# Fitting a helical minibinder to a LuxR family regulator

An arginine stands just after a proline near the start of one of the target's helices. Its side chain is long, flexible and positively charged, able both to pack against a neighbour and to donate hydrogen bonds. The target is a LuxR family transcriptional regulator from an unclassified Sphingomonas, and the sequence used here may be a single domain of it.

Target sequence: MANVENQAVVLTQRETQVLTLVSDGYSAKEIAKRICIAPRTVERHIENIRLKVRARNRAHMVTCALTLGLMATPIRFMPLATQQDVHPLLYSTL

Starting minibinder, 86 residues: MSLKEIKKLMKSSLKQIEKEAELLSKKKGLSLETLLLAIADLFMIYNDEVVKKAKESGIEEKEIKELEDDMHDEEDKIKEYYRKKR

In silico complex, binder last:
């Protein structure tokens, strides 16, 4: 069954799907509607992902997942909440 | 499957989860954090199976949500048991 002792971070297919939607800025309720499961189940997935990647919160979770190689890199569309909304003028290109 | 048969599947899954959680709890060097995450993974696997079977059986979305809520209530009870035990 599940084995978390190996120290490698492994996300289930469902957790990866949920993580992708979180990185796109969807709320737990929006994710629940999109993948047709209960909102409480989505919240459970988010908390489990957060713990697996050792993140302090949902926004940090996306950064941690990228650092661990659990997501593809086109995150320049990631929600501004992870970069603090006060610095849009720091974007020089792209 | 009828809703009654799905609820039996859920109860059987809970029994299996309890058995597997107890076996994991006896492993030396396994931290409480790791044990609780393993229990969460077990619940996720069985919850997905129960929800899949319920959807294939035409069970109403409201009933499926209630089954998921019941599974998560049981998950919380088992996790609390091991928090107090260790």
């Amino acid at each position: 069954m599940a084995n978390v002792e190996n120290q490698a971070v492994v996300l289930t297919q469902r957790e990866t799907q949920v993580l992708t939607l979180v990185s796109d800025g969807y709320s737990a309720k929006e994710i629940a509607k999109r993948i047709c499961i209960a909102p409480r189940t989505v919240e459970r997935h988010i908390e489990n992902i957060r713990l697996k990647v050792r993140a302090r919160n949902r926004a940090h979770m996306v950064t941690c997942a990228l650092t661990l190689g659990l997501m593809a890199t086109p995150i320049r569309f990631m929600p501004l909440a992870t970069q603090q909304d006060v610095h849009p003028l720091l974007y020089s290109t792209l | 499957m009828s809703l009654k048969e799905i609820k039996k599947l859920m109860k059987s899954s809970l029994k299996q989860i309890e058995k597997e959680a107890e076996l994991l709890s006896k492993k030396k060097g396994l931290s409480l954090e790791t044990l609780l995450l393993a229990i969460a993974d077990l619940f996720m696997i069985y919850n997905d199976e129960v929800v899949k079977k319920a959807k294939e059986s035409g069970i109403e979305e409201k009933e499926i949500k209630e089954l998921e809520d019941d599974m998560h209530d049981e998950e919380d009870k088992i996790k609390e048991y091991y928090r107090k035990k260790r």

That arginine is target Arg40. Each mutant below alters the binder and is compared with the baseline, the best design so far, from which it is made. All structures, and every rise or fall in binding, are computed predictions that no measurement has confirmed.

## Mutant 1: L42F and K79Y

The pair L42F and K79Y gives a predicted loss in binding. Aromatic rings replace a leucine on binder helix 2 and a lysine on helix 3. Neither the starting design nor the mutant can be placed reliably on the target, so contacts cannot explain the difference. The starting design remains the baseline.

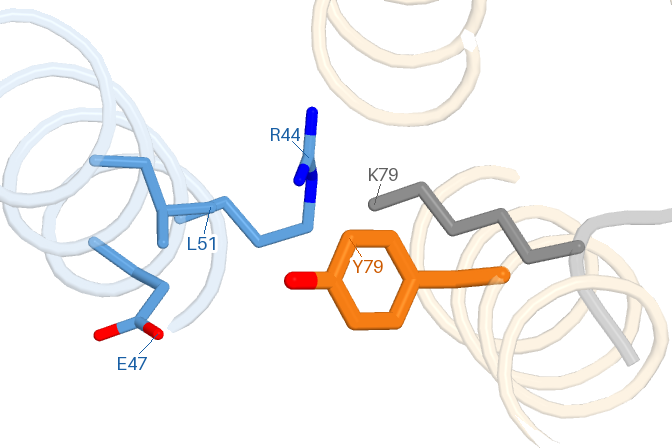
Binder mutation K79Y is shown with target Arg44, Glu47 and Leu51, with the old side chain gray, the new one orange and the target residues blue. Throughout, dashed lines are the polar contacts of just the one model drawn; the text counts only contacts that most of the models share.

## Mutant 2: T34L, D41W, M44N and H72V

With T34L, D41W, M44N and H72V, predicted affinity is lower. Binder positions 34, 41 and 72 become more hydrophobic, while position 44 becomes polar. Hydrophobic surface generally pays only when it meets a matching patch, and the model finds no dependable fit before or after. The set is discarded.

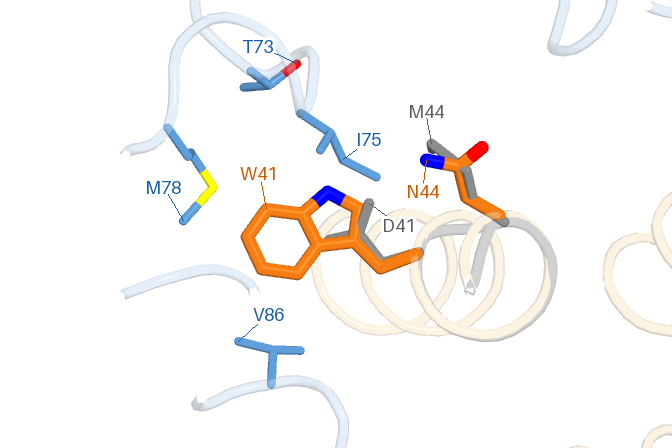
Binder mutations D41W and M44N are shown with target Thr73, Ile75, Met78 and Val86, with the old binder laid onto the new pose.

## Mutant 3: A38V and E75P

Together, A38V and E75P are expected to hurt binding. Valine branches close to the backbone and suits a helix less well than alanine, while proline lacks the amide hydrogen that helical bonding needs. Binder helices 2 and 3 may therefore be less stable, although no trustworthy complex is available to support this inference. Neither mutation is kept.

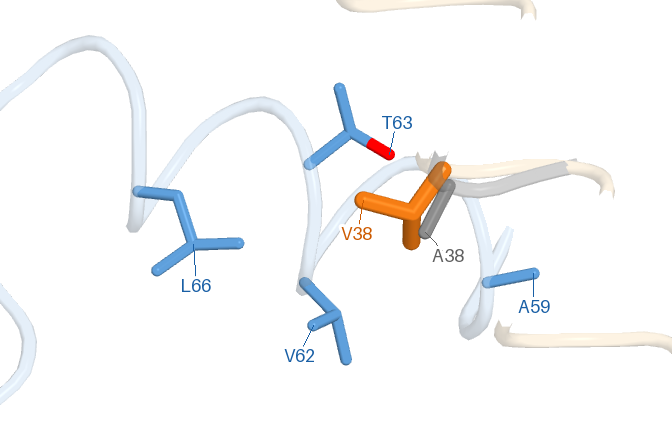
Binder mutation A38V is shown with target Ala59, Val62, Thr63 and Leu66, with the old binder superimposed on the new pose.

## Mutant 4: L30I and D69A

The mutant carrying L30I and D69A is less likely to bind, by the model. One mutation reshapes a side chain in a binder loop, and the other removes a negative charge from helix 3. The binder's placement stays uncertain, leaving the cause open. The baseline stands.

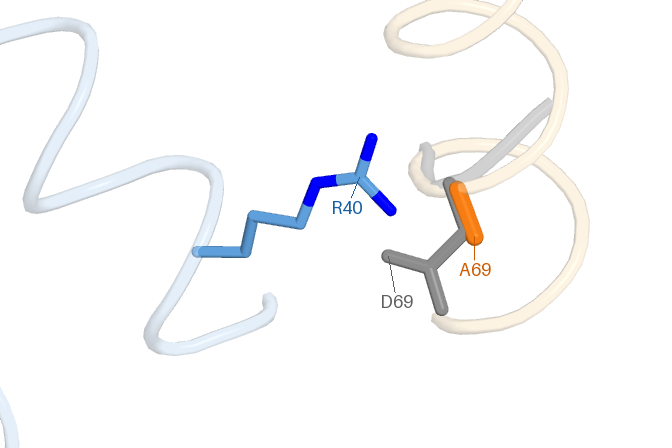
Binder mutation D69A is shown with target Arg40, with the old binder laid onto the new pose.

## Mutant 5: M44Y, H72S, D76Q and K79E

Combining M44Y, H72S, D76Q and K79E is predicted to diminish binding. Binder helix 2 gains a bulky ring, while helix 3 loses a histidine and has its charges rearranged. There is again no well-defined interface to interpret, and the mutations are dropped.

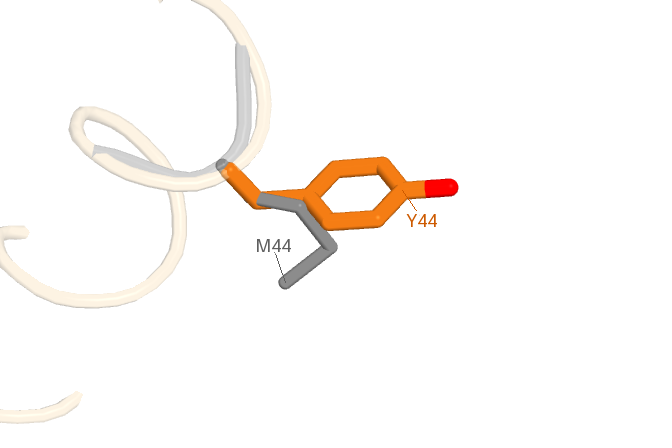
Binder mutation M44Y is shown with the old binder overlaid on the new pose and no target residue near enough to draw.

## Mutant 6: K65F

The single mutation K65F brings a predicted gain. With lysine at this helix 3 position, the binder has no settled place on the target. It now takes a defined position, with Phe65 resting against target Ile37, Ala38 and Pro39, where a loop runs into a helix. These residues are nonpolar, so they probably suit a hydrophobic neighbour better than a charged one. K65F enters the baseline.

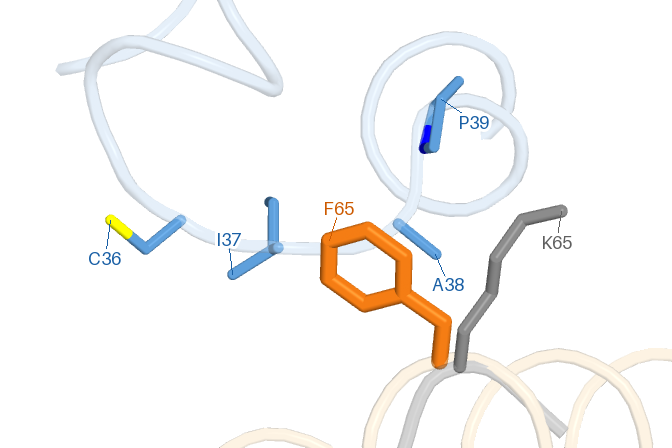
Binder mutation K65F is shown with target Cys36, Ile37, Ala38 and Pro39.

## Mutant 7: M44H and D69E

Predicted affinity is lower after M44H and D69E. In the baseline, binder Met44 lies against target Thr41, Arg44 and His45, and binder Asp69 makes a backbone hydrogen bond to target Arg40. The mutant no longer docks reliably. A rigid, polar histidine may fit poorly where flexible methionine sits, but its effect cannot be separated from that of the longer acid. Both mutations are rejected.

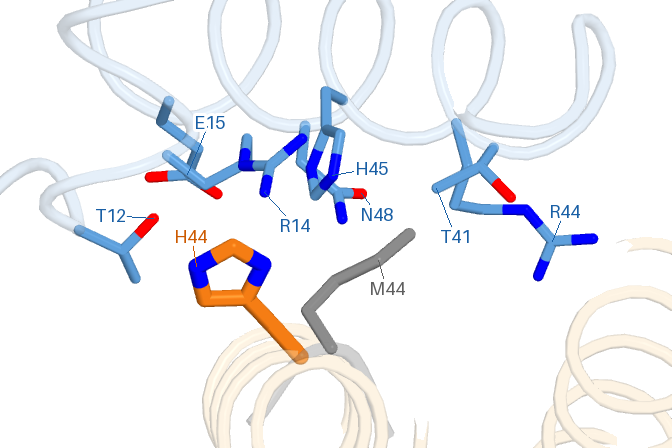
Binder mutation M44H is shown with target residues including Thr41, Arg44, His45 and Asn48.

## Mutant 8: M44I and E75L

M44I with E75L produces a large predicted loss. Isoleucine puts a branched side chain where binder Met44 meets target Thr41, Arg44 and His45. Leucine removes the charge with which binder Glu75 forms a salt bridge to target Arg44. Either the altered shape or the missing charge could explain why the model can no longer place the binder with confidence. The baseline is unchanged.

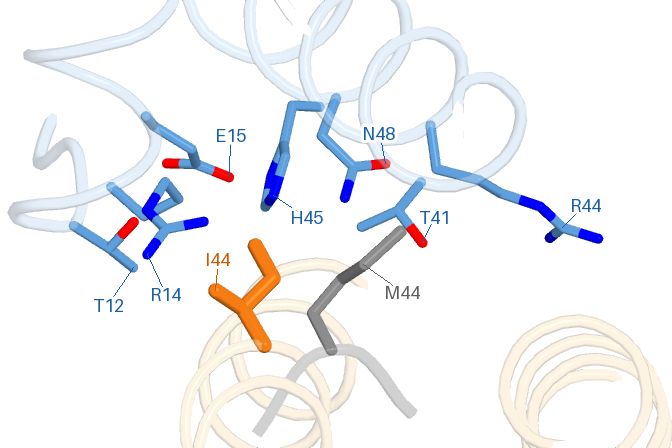
Binder mutation M44I is shown with target residues including Thr41, Arg44, His45 and Asn48.

## Mutant 9: E75D

E75D is predicted to boost binding. The acid on binder helix 3 becomes shorter by a methylene group and keeps its salt bridge with target Arg44. Elsewhere, binder Glu68 loses its packing against target Ile37. Aspartate has less freedom to give up on binding, which might help, but the contacts themselves do not account for the gain. E75D is carried forward.

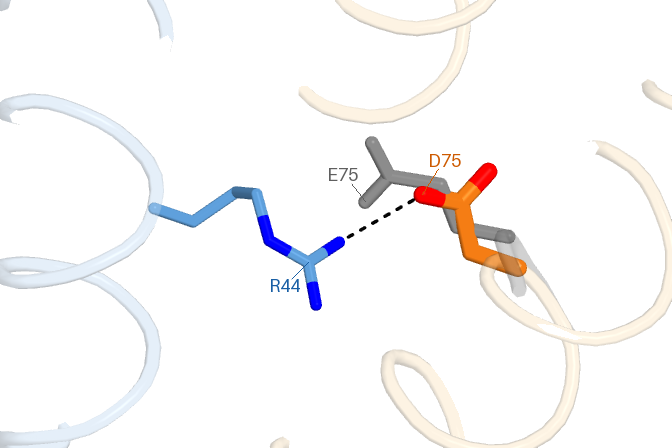
Binder mutation E75D is shown with target Arg44.

## Mutant 10: E56A and D69E

With E56A and D69E, predicted affinity is much lower. Binder position 56, on helix 2, makes no lasting target contact in either form. Position 69 exchanges its backbone hydrogen bond to target Arg40 for a salt bridge with the same residue. Binder Asp48 also gains a salt bridge with target Arg14, while binder Phe65 loses touch with target Pro39.

These scattered changes suggest that the binder shifts, and they show that new salt bridges need not improve a design. Neither mutation is retained.

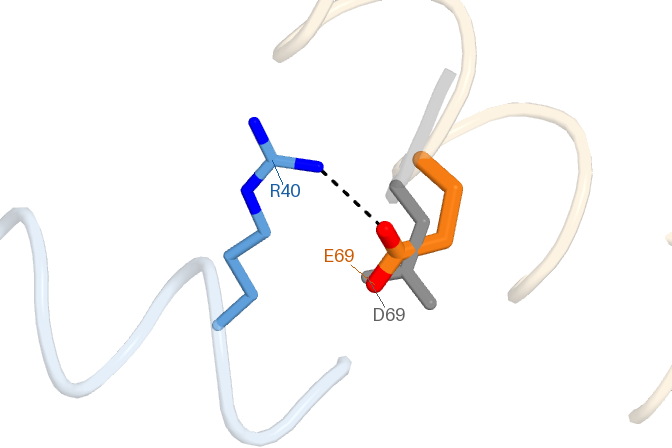
Binder mutation D69E is shown with target Arg40.

## Mutant 11: E33L, I45G, E60P and K84R

The set E33L, I45G, E60P and K84R is expected to help binding. Binder Glu33, on helix 2, gives up a salt bridge with target Arg54, and the leucine finds no regular partner. Positions 45, 60 and 84 have no persistent target contact before or after, so the contacts leave the gain unexplained. Proline might stiffen the binder loop at position 60, but no single mutation can take the credit. All four join the baseline.

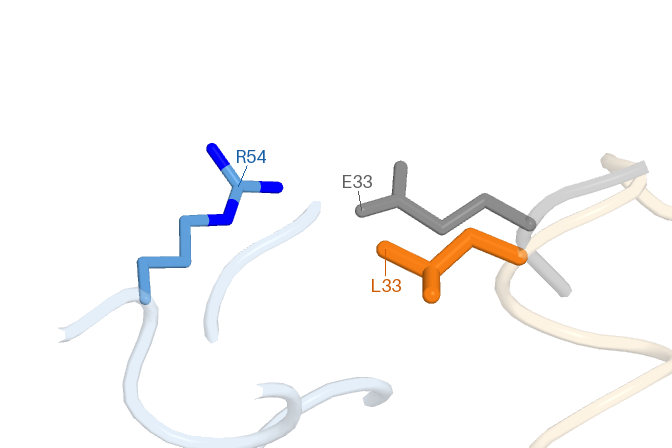
Binder mutation E33L is shown with target Arg54.

## Mutant 12: D69E

On its own, D69E gives a predicted loss. In this baseline, binder Asp69 holds target Arg40 through both a backbone hydrogen bond and a salt bridge, whereas glutamate keeps only the salt bridge. Since the charge is the same, the extra length probably disturbs the geometry. D69E may thus have contributed to the losses in mutants 7 and 10, although their baselines differ. Asp69 stays.

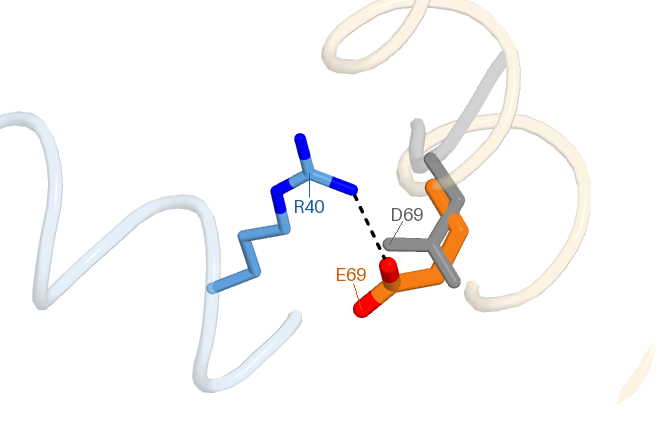
Binder mutation D69E is shown beside target Arg40.

## Mutant 13: D41R

D41R makes the design far less likely to bind, by the model. Binder Asp41, on helix 2, forms a salt bridge with target Lys52 while lying near the like charge of target Glu15. Arginine could in principle pair with Glu15, yet it makes no stable target contact. Binder Lys55 also loses its packing against target Cys36, as does binder Phe65 against target Pro39. Repulsion from Lys52, or the added bulk, may unseat the helix. The baseline keeps Asp41.

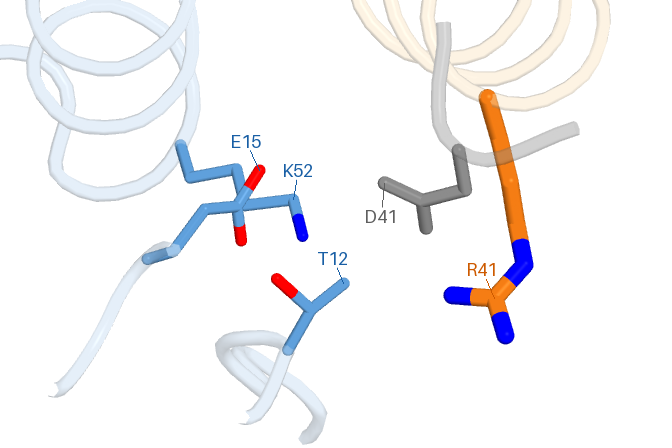
Binder mutation D41R is shown with target Thr12, Glu15 and Lys52.

## Mutant 14: F65Y

F65Y leaves predicted affinity about the same. Binder Tyr65 covers target Ile37, Ala38 and Pro39 just as phenylalanine does, so the added hydroxyl appears to be tolerated without contributing much. Phe65 remains in the baseline.

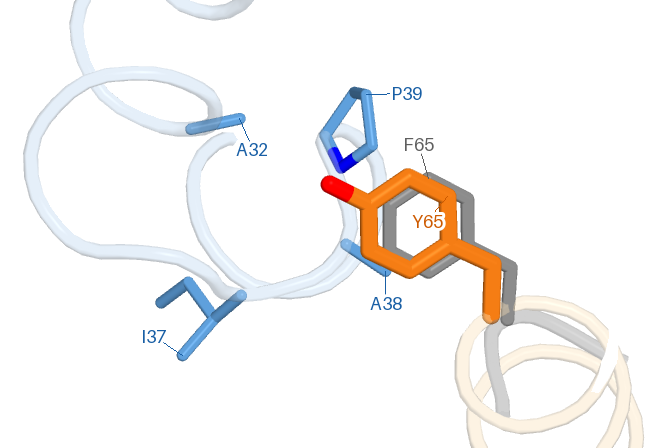
Binder mutation F65Y is shown with target Ala32, Ile37, Ala38 and Pro39.

## Mutant 15: L23V and K55Q

Predicted affinity is higher with L23V and K55Q. Binder position 23, on helix 1, has no sustained contact with the target in either form. On helix 2, Lys55 packs against target Cys36 and hydrogen bonds to its backbone, and Gln55 preserves only the hydrogen bond. A neutral amide may cost less to draw out of water than a charged amine, but L23V could also act through the binder's fold. Both mutations are carried forward.

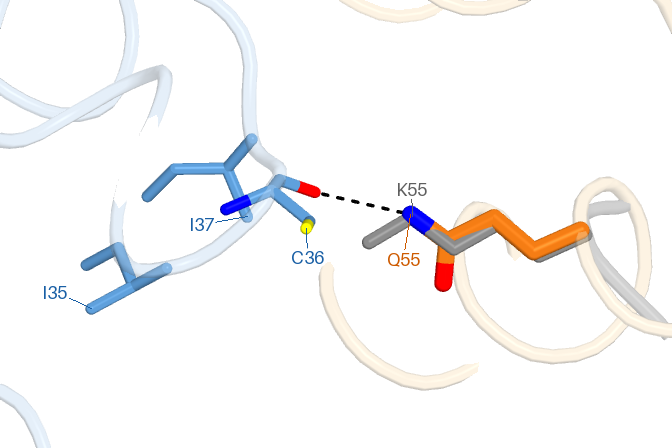
Binder mutation K55Q is shown with target Ile35, Cys36 and Ile37.

## Mutant 16: F65L

F65L is predicted to leave binding essentially unchanged. Binder Phe65 spans target Ile37, Ala38 and Pro39, whereas leucine reaches only Ala38. Read alongside mutants 6 and 14, this suggests that hydrophobic character matters more here than an aromatic ring or full coverage of the patch. The baseline retains phenylalanine.

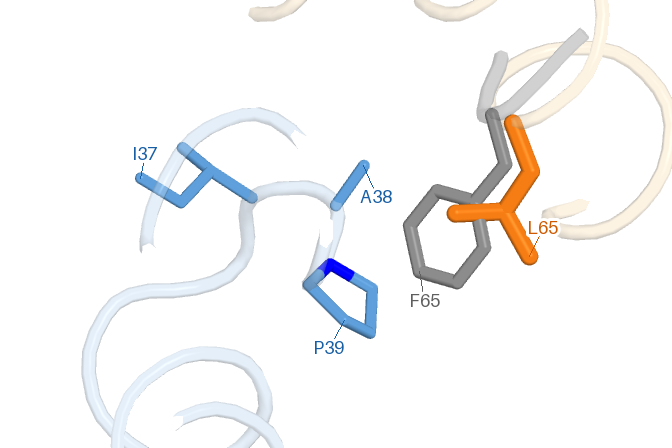
Binder mutation F65L is shown with target Ile37, Ala38 and Pro39.

## Mutant 17: L30Y, L37G, V51F and D76S

Together, L30Y, L37G, V51F and D76S are expected to hurt binding greatly. In the baseline, binder Leu37 nestles against target Asn48, Leu51 and Lys52, and binder Asp76 forms salt bridges with target Arg40 and Arg44. Binder Val51 only grazes target Cys36, and binder Leu30 has no consistent target partner.

The mutant has no reliable placement. Glycine removes a packing side chain and serine removes a charge, both plausible causes, though the new aromatic rings may also interfere. The set is discarded.

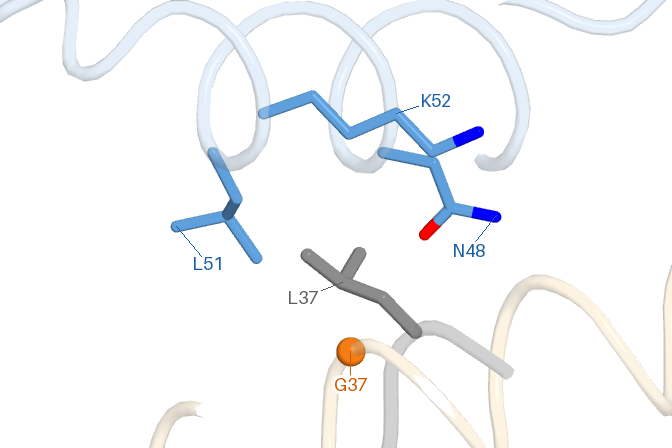
Binder mutation L37G is shown with target Asn48, Leu51 and Lys52.

## The resulting design

The best design overall is mutant 15, which carries L23V, E33L, I45G, K55Q, E60P, K65F, E75D and K84R. By the model, it is far more likely to bind than the starting design, and its interface is predicted with confidence.

Final sequence: MSLKEIKKLMKSSLKQIEKEAEVLSKKKGLSLLTLLLAIADLFMGYNDEVVKKAQESGIPEKEIFELEDDMHDEDDKIKEYYRRKR

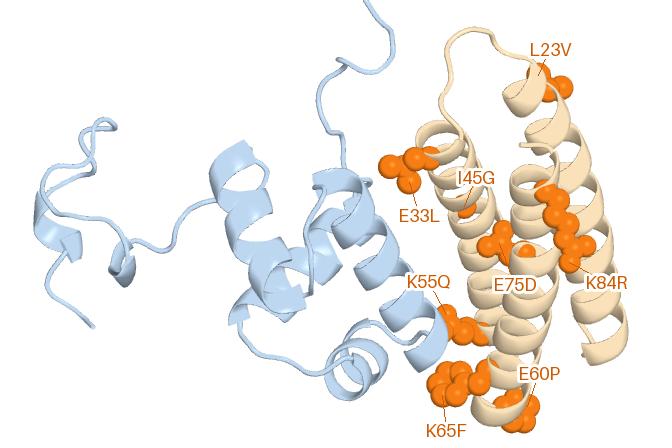
The whole final complex is shown with the target pale blue, the binder pale orange and the side chains that differ from the start as orange spheres.

## What this target wants from a binder

The predictions favor an acidic face on binder helix 3, set against target Arg40 and Arg44. Binder Asp69 and Asp73 pair with Arg40, Asp75 pairs with Arg44, and Asp76 reaches both. Length matters as well as charge, since aspartate is preferred to glutamate at positions 69 and 75. Binder Glu68 and His72 add packing and hydrogen bonds around target Thr41, although neither is tested alone. At binder position 65, the predictions favor a hydrophobic side chain beside target Ala38, with phenylalanine, tyrosine and leucine serving about equally.

On helix 2, the modelled interface uses nonpolar Leu37 against target Asn48, Leu51 and Lys52, and flexible Met44 against target Thr41, Arg44 and His45. Binder Gln55 hydrogen bonds to the backbone of target Cys36. These preferences are less certain, because the positions change only alongside others. Acids complete this face, with binder Asp41 meeting target Lys52 and binder Asp48 meeting target Arg14.

The predictions argue most directly against arginine at binder position 41, lysine at 65 and glutamate at 69. They also disfavor the combinations that replace Leu37 or Met44, or that strip acids from the helix facing the target's arginines.